# An antibody Fv against FAD assembly factor SdhE

Target, SdhE: MTEPAETRLKRLRMRSMRRGIKEMDILLMRFSEARLATLTPAELDLYEVLLEENDQDLYQWVTGQTDPPEHLAPLIAQVRAVSTG

Starting Fv, with VH and VL each numbered sequentially: VH: QVQLQQSGAELVKPGASVKLSCKASGYTFTNYRIYWVKQRPGQGLEWIGEIYPRKDKTNFNEKFKSKATLTVDKSSSTAYMQLSSLTSEDSAVYYCTRGVNMDYWGQGTLVTVSA VL: DIQMTQSPASLSVSVGETVTITCRASENIPIFLAWYQQKQGKSPQLLVYAISILADGVPSRFSGSGSGTQYSLKINSLQSEDFGSYYCQHHFKGSVTFGGGTKLEIK

Computed backbone of the complex, before any changes:
Amino acid sequence: MTEPAETRLKRLRMRSMRRGIKEMDILLMRFSEARLATLTPAELDLYEVLLEENDQDLYQWVTGQTDPPEHLAPLIAQVRAVSTG
Amino acid sequence: QVQLQQSGAELVKPGASVKLSCKASGYTFTNYRIYWVKQRPGQGLEWIGEIYPRKDKTNFNEKFKSKATLTVDKSSSTAYMQLSSLTSEDSAVYYCTRGVNMDYWGQGTLVTVSA
Amino acid sequence: DIQMTQSPASLSVSVGETVTITCRASENIPIFLAWYQQKQGKSPQLLVYAISILADGVPSRFSGSGSGTQYSLKINSLQSEDFGSYYCQHHFKGSVTFGGGTKLEIK
């Protein structure tokens, strides 16, 4: 996206904390606090795609019940890593 | 208001099959998985498997993979579980429940397998 | 697979007492831990999710806690409607596992 970088990060942090499942609120908040500021622009684009996914799907991808789409798998693995902290 | 209405009690003979239903209302059926849970008399809860109506995709507890078949009918917002080759070990109450949080449960269907 | 050991299996208590039920996992589990209440003759109901968040309509006398491998459900000032069975549950590593249950009975 062409918006200023700091504005983009604030927007993505807000979206990370407004989920339909509390577990996803917690995990995406943890991930955004740990990683969001260090993601490349390409990784931020991919994170926006992840944030548009259904929370029931995100939950199952992070738990390993079902496999994520190939293009989201690296980010899902990072979100899963903060689920045990 | 979210409701899961399950089919009535079943009395069946060993070796037969039975198909249980779980009709959902009060929410967008394709947005939530349906989970199935077994409870034998006086015993705890045991996960059987789940089905995701949007993708018609299933996931099973390995113990039940050859016992249970899960399907959905999206037009009627109904999930089904067929249990095959019934034995006395299959006598239980079977519940359907919604979503990864299992926040709404059906009333249960009693299946009794008796000679 | 992650194994869940729930204790005690049963507990006889009086109204007004404080009860703690525990659930021990065989390895660290994430925040994907829930507690369910099942009153006799009824379906299970979600009580607590994400370790410590009360489901809608659950009285504040219930609380969940824990981290790592040990989790607890606490009931302060037990009421007559709290008798029944309680189950912990986790959703992790491709499986859904319930604890063995705790039956809470009137003393």

All structures and outcomes here come from prediction, and none from measurement.

## Around target Asp57 and Tyr59

With VH Arg33→Ser and VL Phe32→Leu applied, predicted binding is reduced. VH Arg33 forms a salt bridge with target Asp57, while VL Phe32 lies against target Glu23, Leu27, Tyr59, Val62 and Thr63. The variant cannot be placed reliably, so either the lost charge or the lost ring could be responsible.

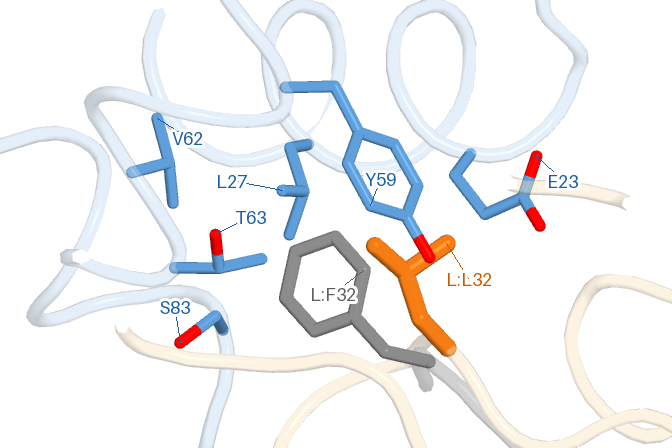
VL Phe32→Leu overlaid on the earlier pose near target Glu23, Leu27 and Tyr59, with the old side chain gray, the new orange and target residues blue. Each close-up shows one of several predicted models, with close polar atoms joined by dashes; the text goes by what most predictions agree on, which may be fewer bonds.

As far as binding goes, VH Tyr52→Arg with VL Pro30→Leu is predicted to be highly beneficial. At VH 52, a hydrogen bond to target Asp57 becomes a salt bridge, joined by a hydrogen bond to Gln60. VL 30 trades contact with target Ser83 for Arg80, and VH Arg33 now reaches target Gln56, Tyr59 and Gln65. Charge pairing plausibly helps, though the changes share the credit. This variant becomes the incumbent.

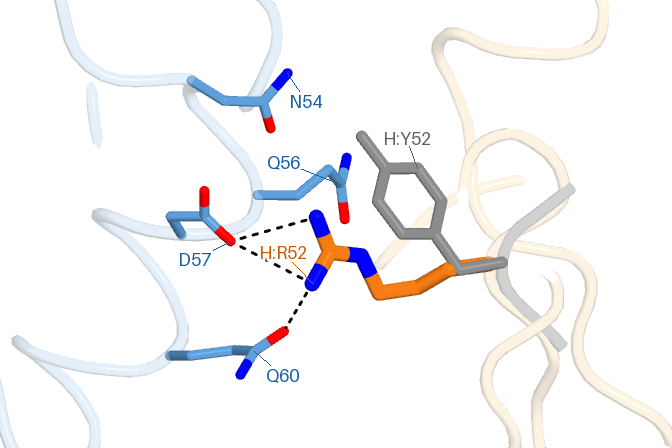
VH Tyr52→Arg near target Asp57 and Gln60, with the old binder overlaid on the new pose.

The expected effect on affinity of VH Asp56→Gly, VH Asn101→Asp and VL Ile53→Lys is detrimental. VH 56 has no lasting contact either way, and VL Lys53 settles against target Ile26. VH Asn101 hydrogen-bonds to target Glu23, whereas aspartate bonds to the Lys22 backbone and brings a like charge near Glu23. Repulsion may contribute, as may the loss of a salt bridge from VH Lys55 to target Asp57. The incumbent stays.

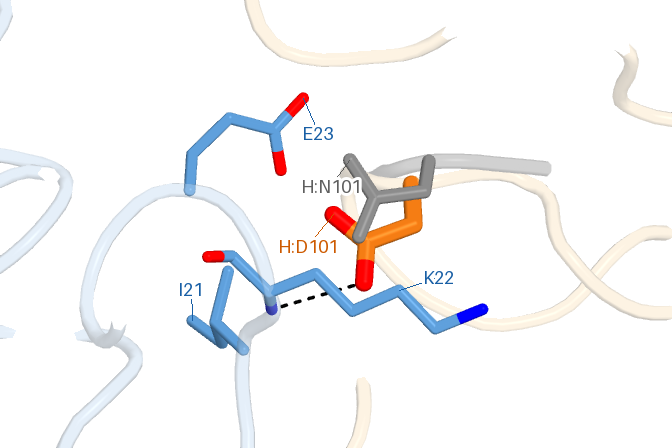
VH Asn101→Asp beside target Lys22 and Glu23.

With VH Arg33→Asn, Glu50→Arg and Arg52→Ser applied, modelled binding is sharply reduced. VH Asn33 only grazes the target, VH Ser52 loses hold of target Asp57 and Gln60, and VH 50 remains marginal. The shorter side chains apparently lack the reach of arginine, and a new salt bridge from VH Arg54 to target Asp57 does not compensate.

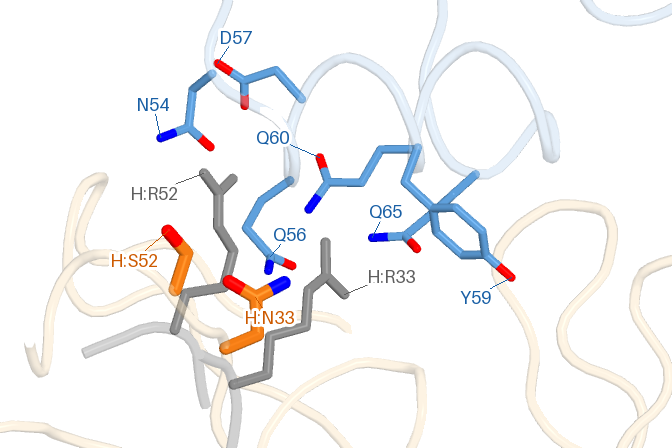
VH Arg33→Asn and Arg52→Ser facing target Gln56, Asp57 and Gln60.

## The VL loops

For binding, VL Leu30→Tyr with VL Gly94→Asn is predicted to be strongly detrimental. In the incumbent, VL Leu30 rests against target Arg80, and VL Gly94 skims Gln65. Added bulk or lost backbone freedom could matter, but the variant's position is too uncertain to tell.

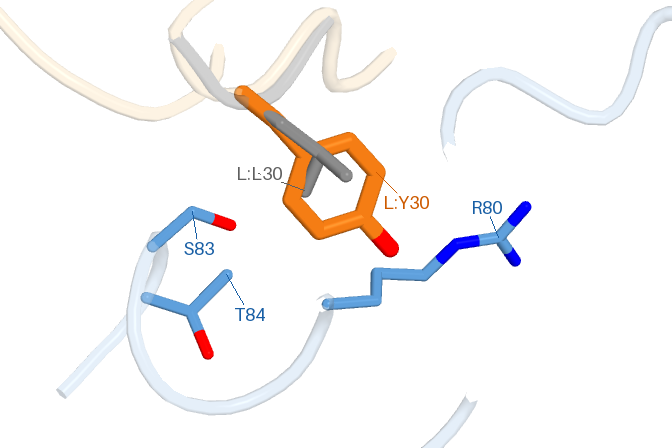
VL Leu30→Tyr overlaid on the earlier pose near target Arg80 and Ser83.

The expected effect of VH Asn101→Arg, VL Ile31→Leu and VL Phe92→Leu is a large loss of affinity. The original residues respectively bond to target Glu23, fit against Glu23, Leu27 and Ser83, and cover Thr63. Arginine might seem a natural partner for Glu23, but no dependable complex emerges to show such a pairing.

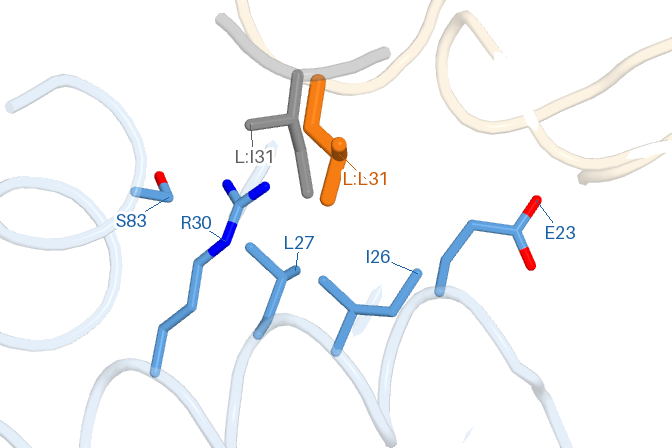
VL Ile31→Leu near target Glu23, Ile26 and Leu27.

With VL Ile31→Phe, His91→Tyr and Phe92→His applied, predicted binding is greatly reduced. VL His91 hydrogen-bonds to target Glu23 and Tyr59 and nestles against both. Larger side chains at VL 31 and 91 might crowd this region, although the binding mode is unresolved. The incumbent remains.

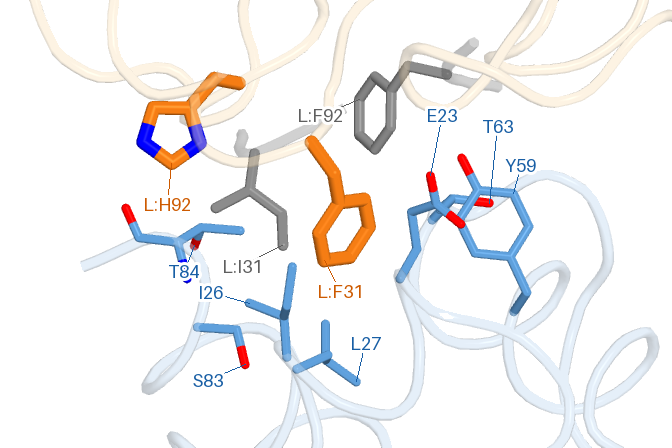
VL Ile31→Phe and Phe92→His near target Leu27 and Thr63.

## Target Gln60, Gln65 and their neighbours

As far as binding goes, the combination of VH Tyr32→Gly, VH Asn59→Phe and VL Tyr49→Leu is predicted to be beneficial. VH 32 is peripheral before and after, and VL 49 keeps target Lys22 while releasing Ile26. Where VH Asn59 merely brushes target Gln65, phenylalanine spreads across Gln60, Gln65 and Thr66. VH Glu50 also gains a hydrogen bond to target Gln65, and VH Arg33 to the Gln56 backbone. Burying surface beneath the ring is a plausible, though unisolated, cause. This variant is the new incumbent.

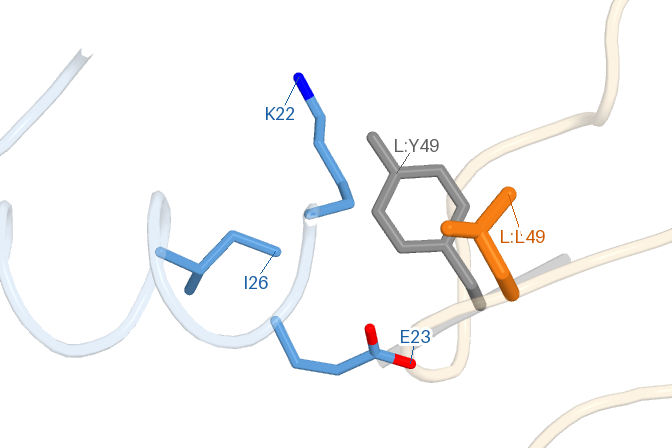
VL Tyr49→Leu beside target Lys22 and Ile26.

The expected effect on affinity of VH Arg33→Ser with VL Lys93→Arg is detrimental. VL 93 retains its backbone hydrogen bond to target Thr63. VH Ser33 still bonds to target Gln56 but gives up Tyr59, Gln60 and Gln65, and VL His91 lets go of target Glu23. The thinner network probably outweighs gains such as a salt bridge from VH Arg54 to target Asp57.

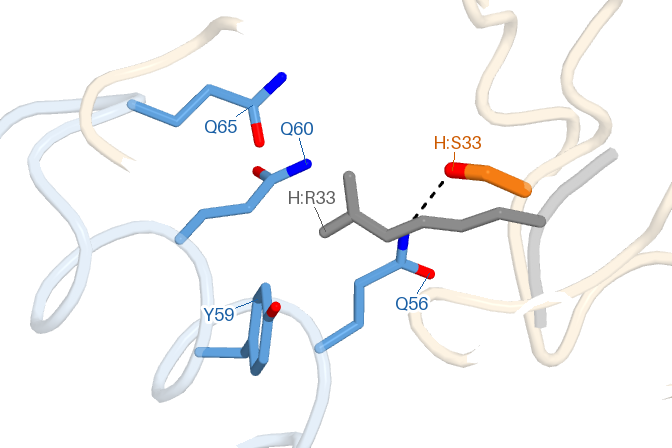
VH Arg33→Ser facing target Gln56, Gln60 and Gln65.

With VH Lys55→Thr and VL Phe92→His applied, modelled binding is much reduced. Threonine cannot reproduce the salt bridge from VH Lys55 to target Asp57, and histidine offers target Thr63 a more polar ring. Without a trustworthy pose, the two effects cannot be separated.

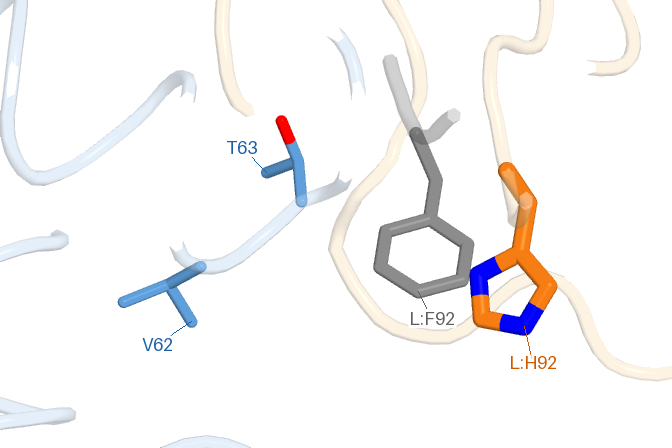
VL Phe92→His near target Val62 and Thr63.

For binding, VH Arg33→Lys with VL His91→Asn is predicted to be highly detrimental. VH Lys33 keeps the charge and a bond to target Gln65, but loses the bonds to Gln56 and Gln60. VL Asn91 holds target Tyr59 but not Glu23. Arginine's branched tip and histidine's ring seem better able to bridge several partners.

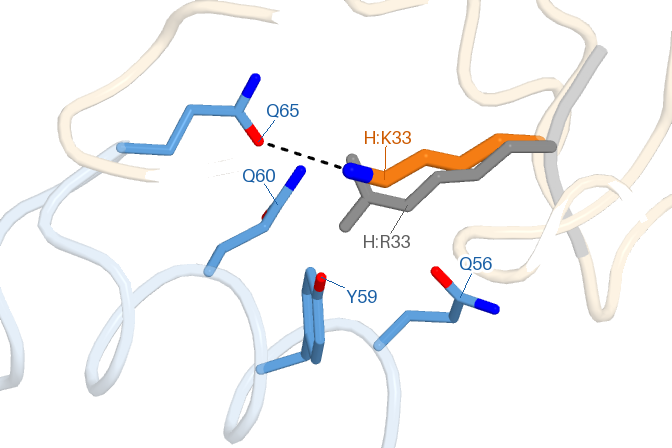
VH Arg33→Lys among target Gln56, Gln60 and Gln65.

The expected effect of VH Phe59→Asn, VL Leu30→Glu and VL Phe92→Tyr is a steep fall in affinity. The changes make nonpolar side chains more polar opposite target Gln65, Arg80 and Thr63, respectively. Glutamate could in principle pair with Arg80, but no credible placement supports this. The incumbent holds.

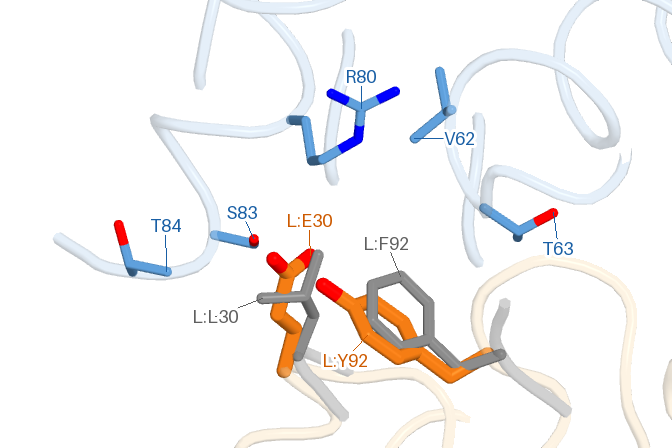
VL Leu30→Glu and Phe92→Tyr overlaid on the earlier pose near target Arg80 and Thr63.

## Between target Glu23 and Tyr59

With VH Val100→Leu and VL Leu49→Arg applied, predicted binding is greatly reduced. VH Leu100 keeps target Ile21 and Tyr59 and adds Gln56, while VL Arg49 keeps Lys22 and gains a salt bridge to Glu23. These contacts do not explain the result. The cost may lie in displaced neighbours: VH Asn101 loses target Glu23, VH Arg33 loses Tyr59, and VH Phe59 loses Gln60.

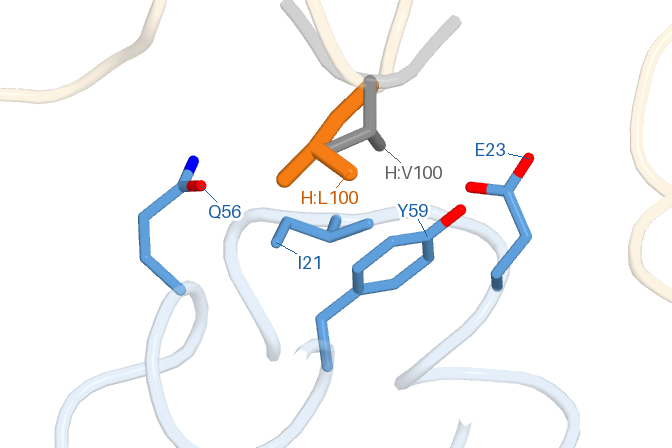
VH Val100→Leu near target Ile21, Gln56 and Tyr59.

As far as binding goes, VH Arg52→Tyr, VH Phe59→Asn and VL His91→Tyr are together predicted to be strongly detrimental. VL Tyr91 preserves most of histidine's contacts, though not its side-chain bond to target Tyr59. VH Tyr52 bonds to target Asn54 instead of Asp57 and Gln60, and VH Asn59 scarcely reaches Gln65. Both VH changes undo parts of earlier gains, which suggests that those positions matter.

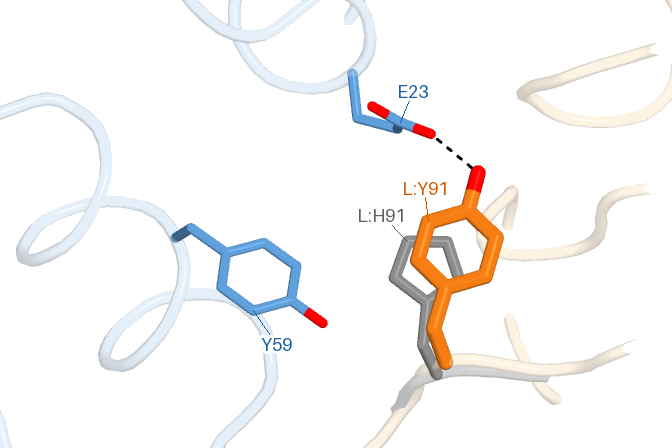
VL His91→Tyr beside target Glu23 and Tyr59.

The expected effect on affinity of VH Gly32→Leu, VH Asn101→Glu and VL Leu30→Ser is detrimental. VH 32 stays peripheral, and VL 30 exchanges packing against target Arg80 and Ser83 for a hydrogen bond to Ser83. VH Glu101, like aspartate before it, bonds to the target's Lys22 backbone while sitting near Glu23, again suggesting repulsion.

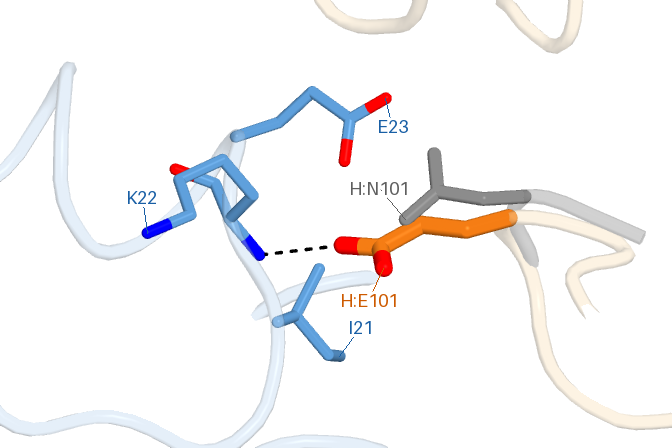
VH Asn101→Glu beside target Lys22 and Glu23.

With VH Phe59→Tyr, VL Ile31→Val and VL His91→Leu applied, modelled binding is sharply reduced. VH Tyr59 keeps target Gln65 and Thr66 and hydrogen-bonds to Gln60, but VL Val31 falls short of target Ile26. VL Leu91 touches target Tyr59 and Thr63 without histidine's hydrogen bonds, and VL Phe92 leaves Thr63. The VL losses seem the likelier cause.

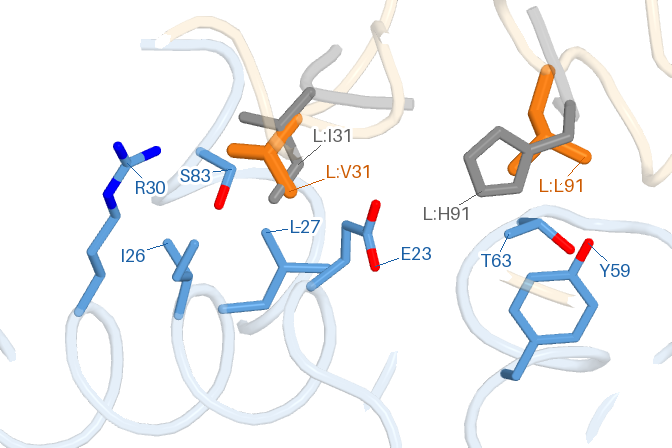
VL Ile31→Val and His91→Leu near target Glu23, Ile26 and Tyr59.

## The whole interface

The best design carries VH Tyr32→Gly, Tyr52→Arg and Asn59→Phe with VL Pro30→Leu and Tyr49→Leu. It is predicted to bind far better than the start, through a confidently modelled interface.

Final Fv: VH: QVQLQQSGAELVKPGASVKLSCKASGYTFTNGRIYWVKQRPGQGLEWIGEIRPRKDKTFFNEKFKSKATLTVDKSSSTAYMQLSSLTSEDSAVYYCTRGVNMDYWGQGTLVTVSA VL: DIQMTQSPASLSVSVGETVTITCRASENILIFLAWYQQKQGKSPQLLVLAISILADGVPSRFSGSGSGTQYSLKINSLQSEDFGSYYCQHHFKGSVTFGGGTKLEIK

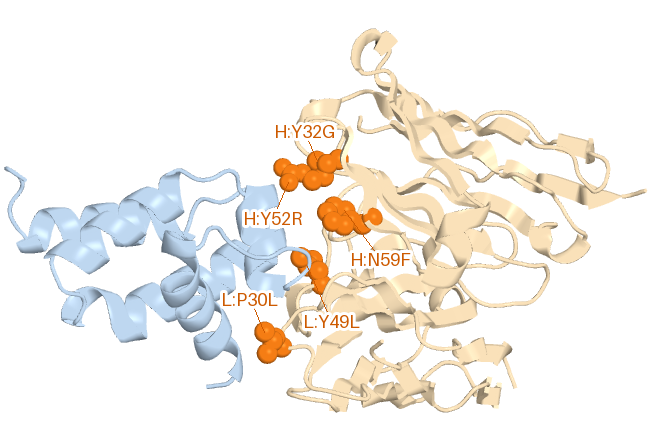
The final complex, with the target pale blue, the binder pale orange and side chains differing from the start as orange spheres.

The predictions favor long, basic side chains on the VH side: VH Arg52 and Lys55 for target Asp57, and VH Arg33 for Gln56, Gln60 and Gln65. Beside them, VH Phe59 supplies a flat cover for target Gln60, Gln65 and Thr66. Target Glu23 appears best served by the hydrogen bonds of VH Asn101 and VL His91. Nonpolar side chains complete the fit, with VL Ile31 and Phe32 against target Leu27, VH Val100 against Ile21 and Tyr59, VL Phe92 against Thr63, and VL Leu30 against Arg80.

Because the changes come in groups, the cautions are inferences. The predictions disfavor shortening VH Arg33 or Arg52, placing a charge at VH 101, and replacing VL Ile31, His91 or Phe92, even conservatively. They also argue against adding a salt bridge at the expense of the surrounding contacts.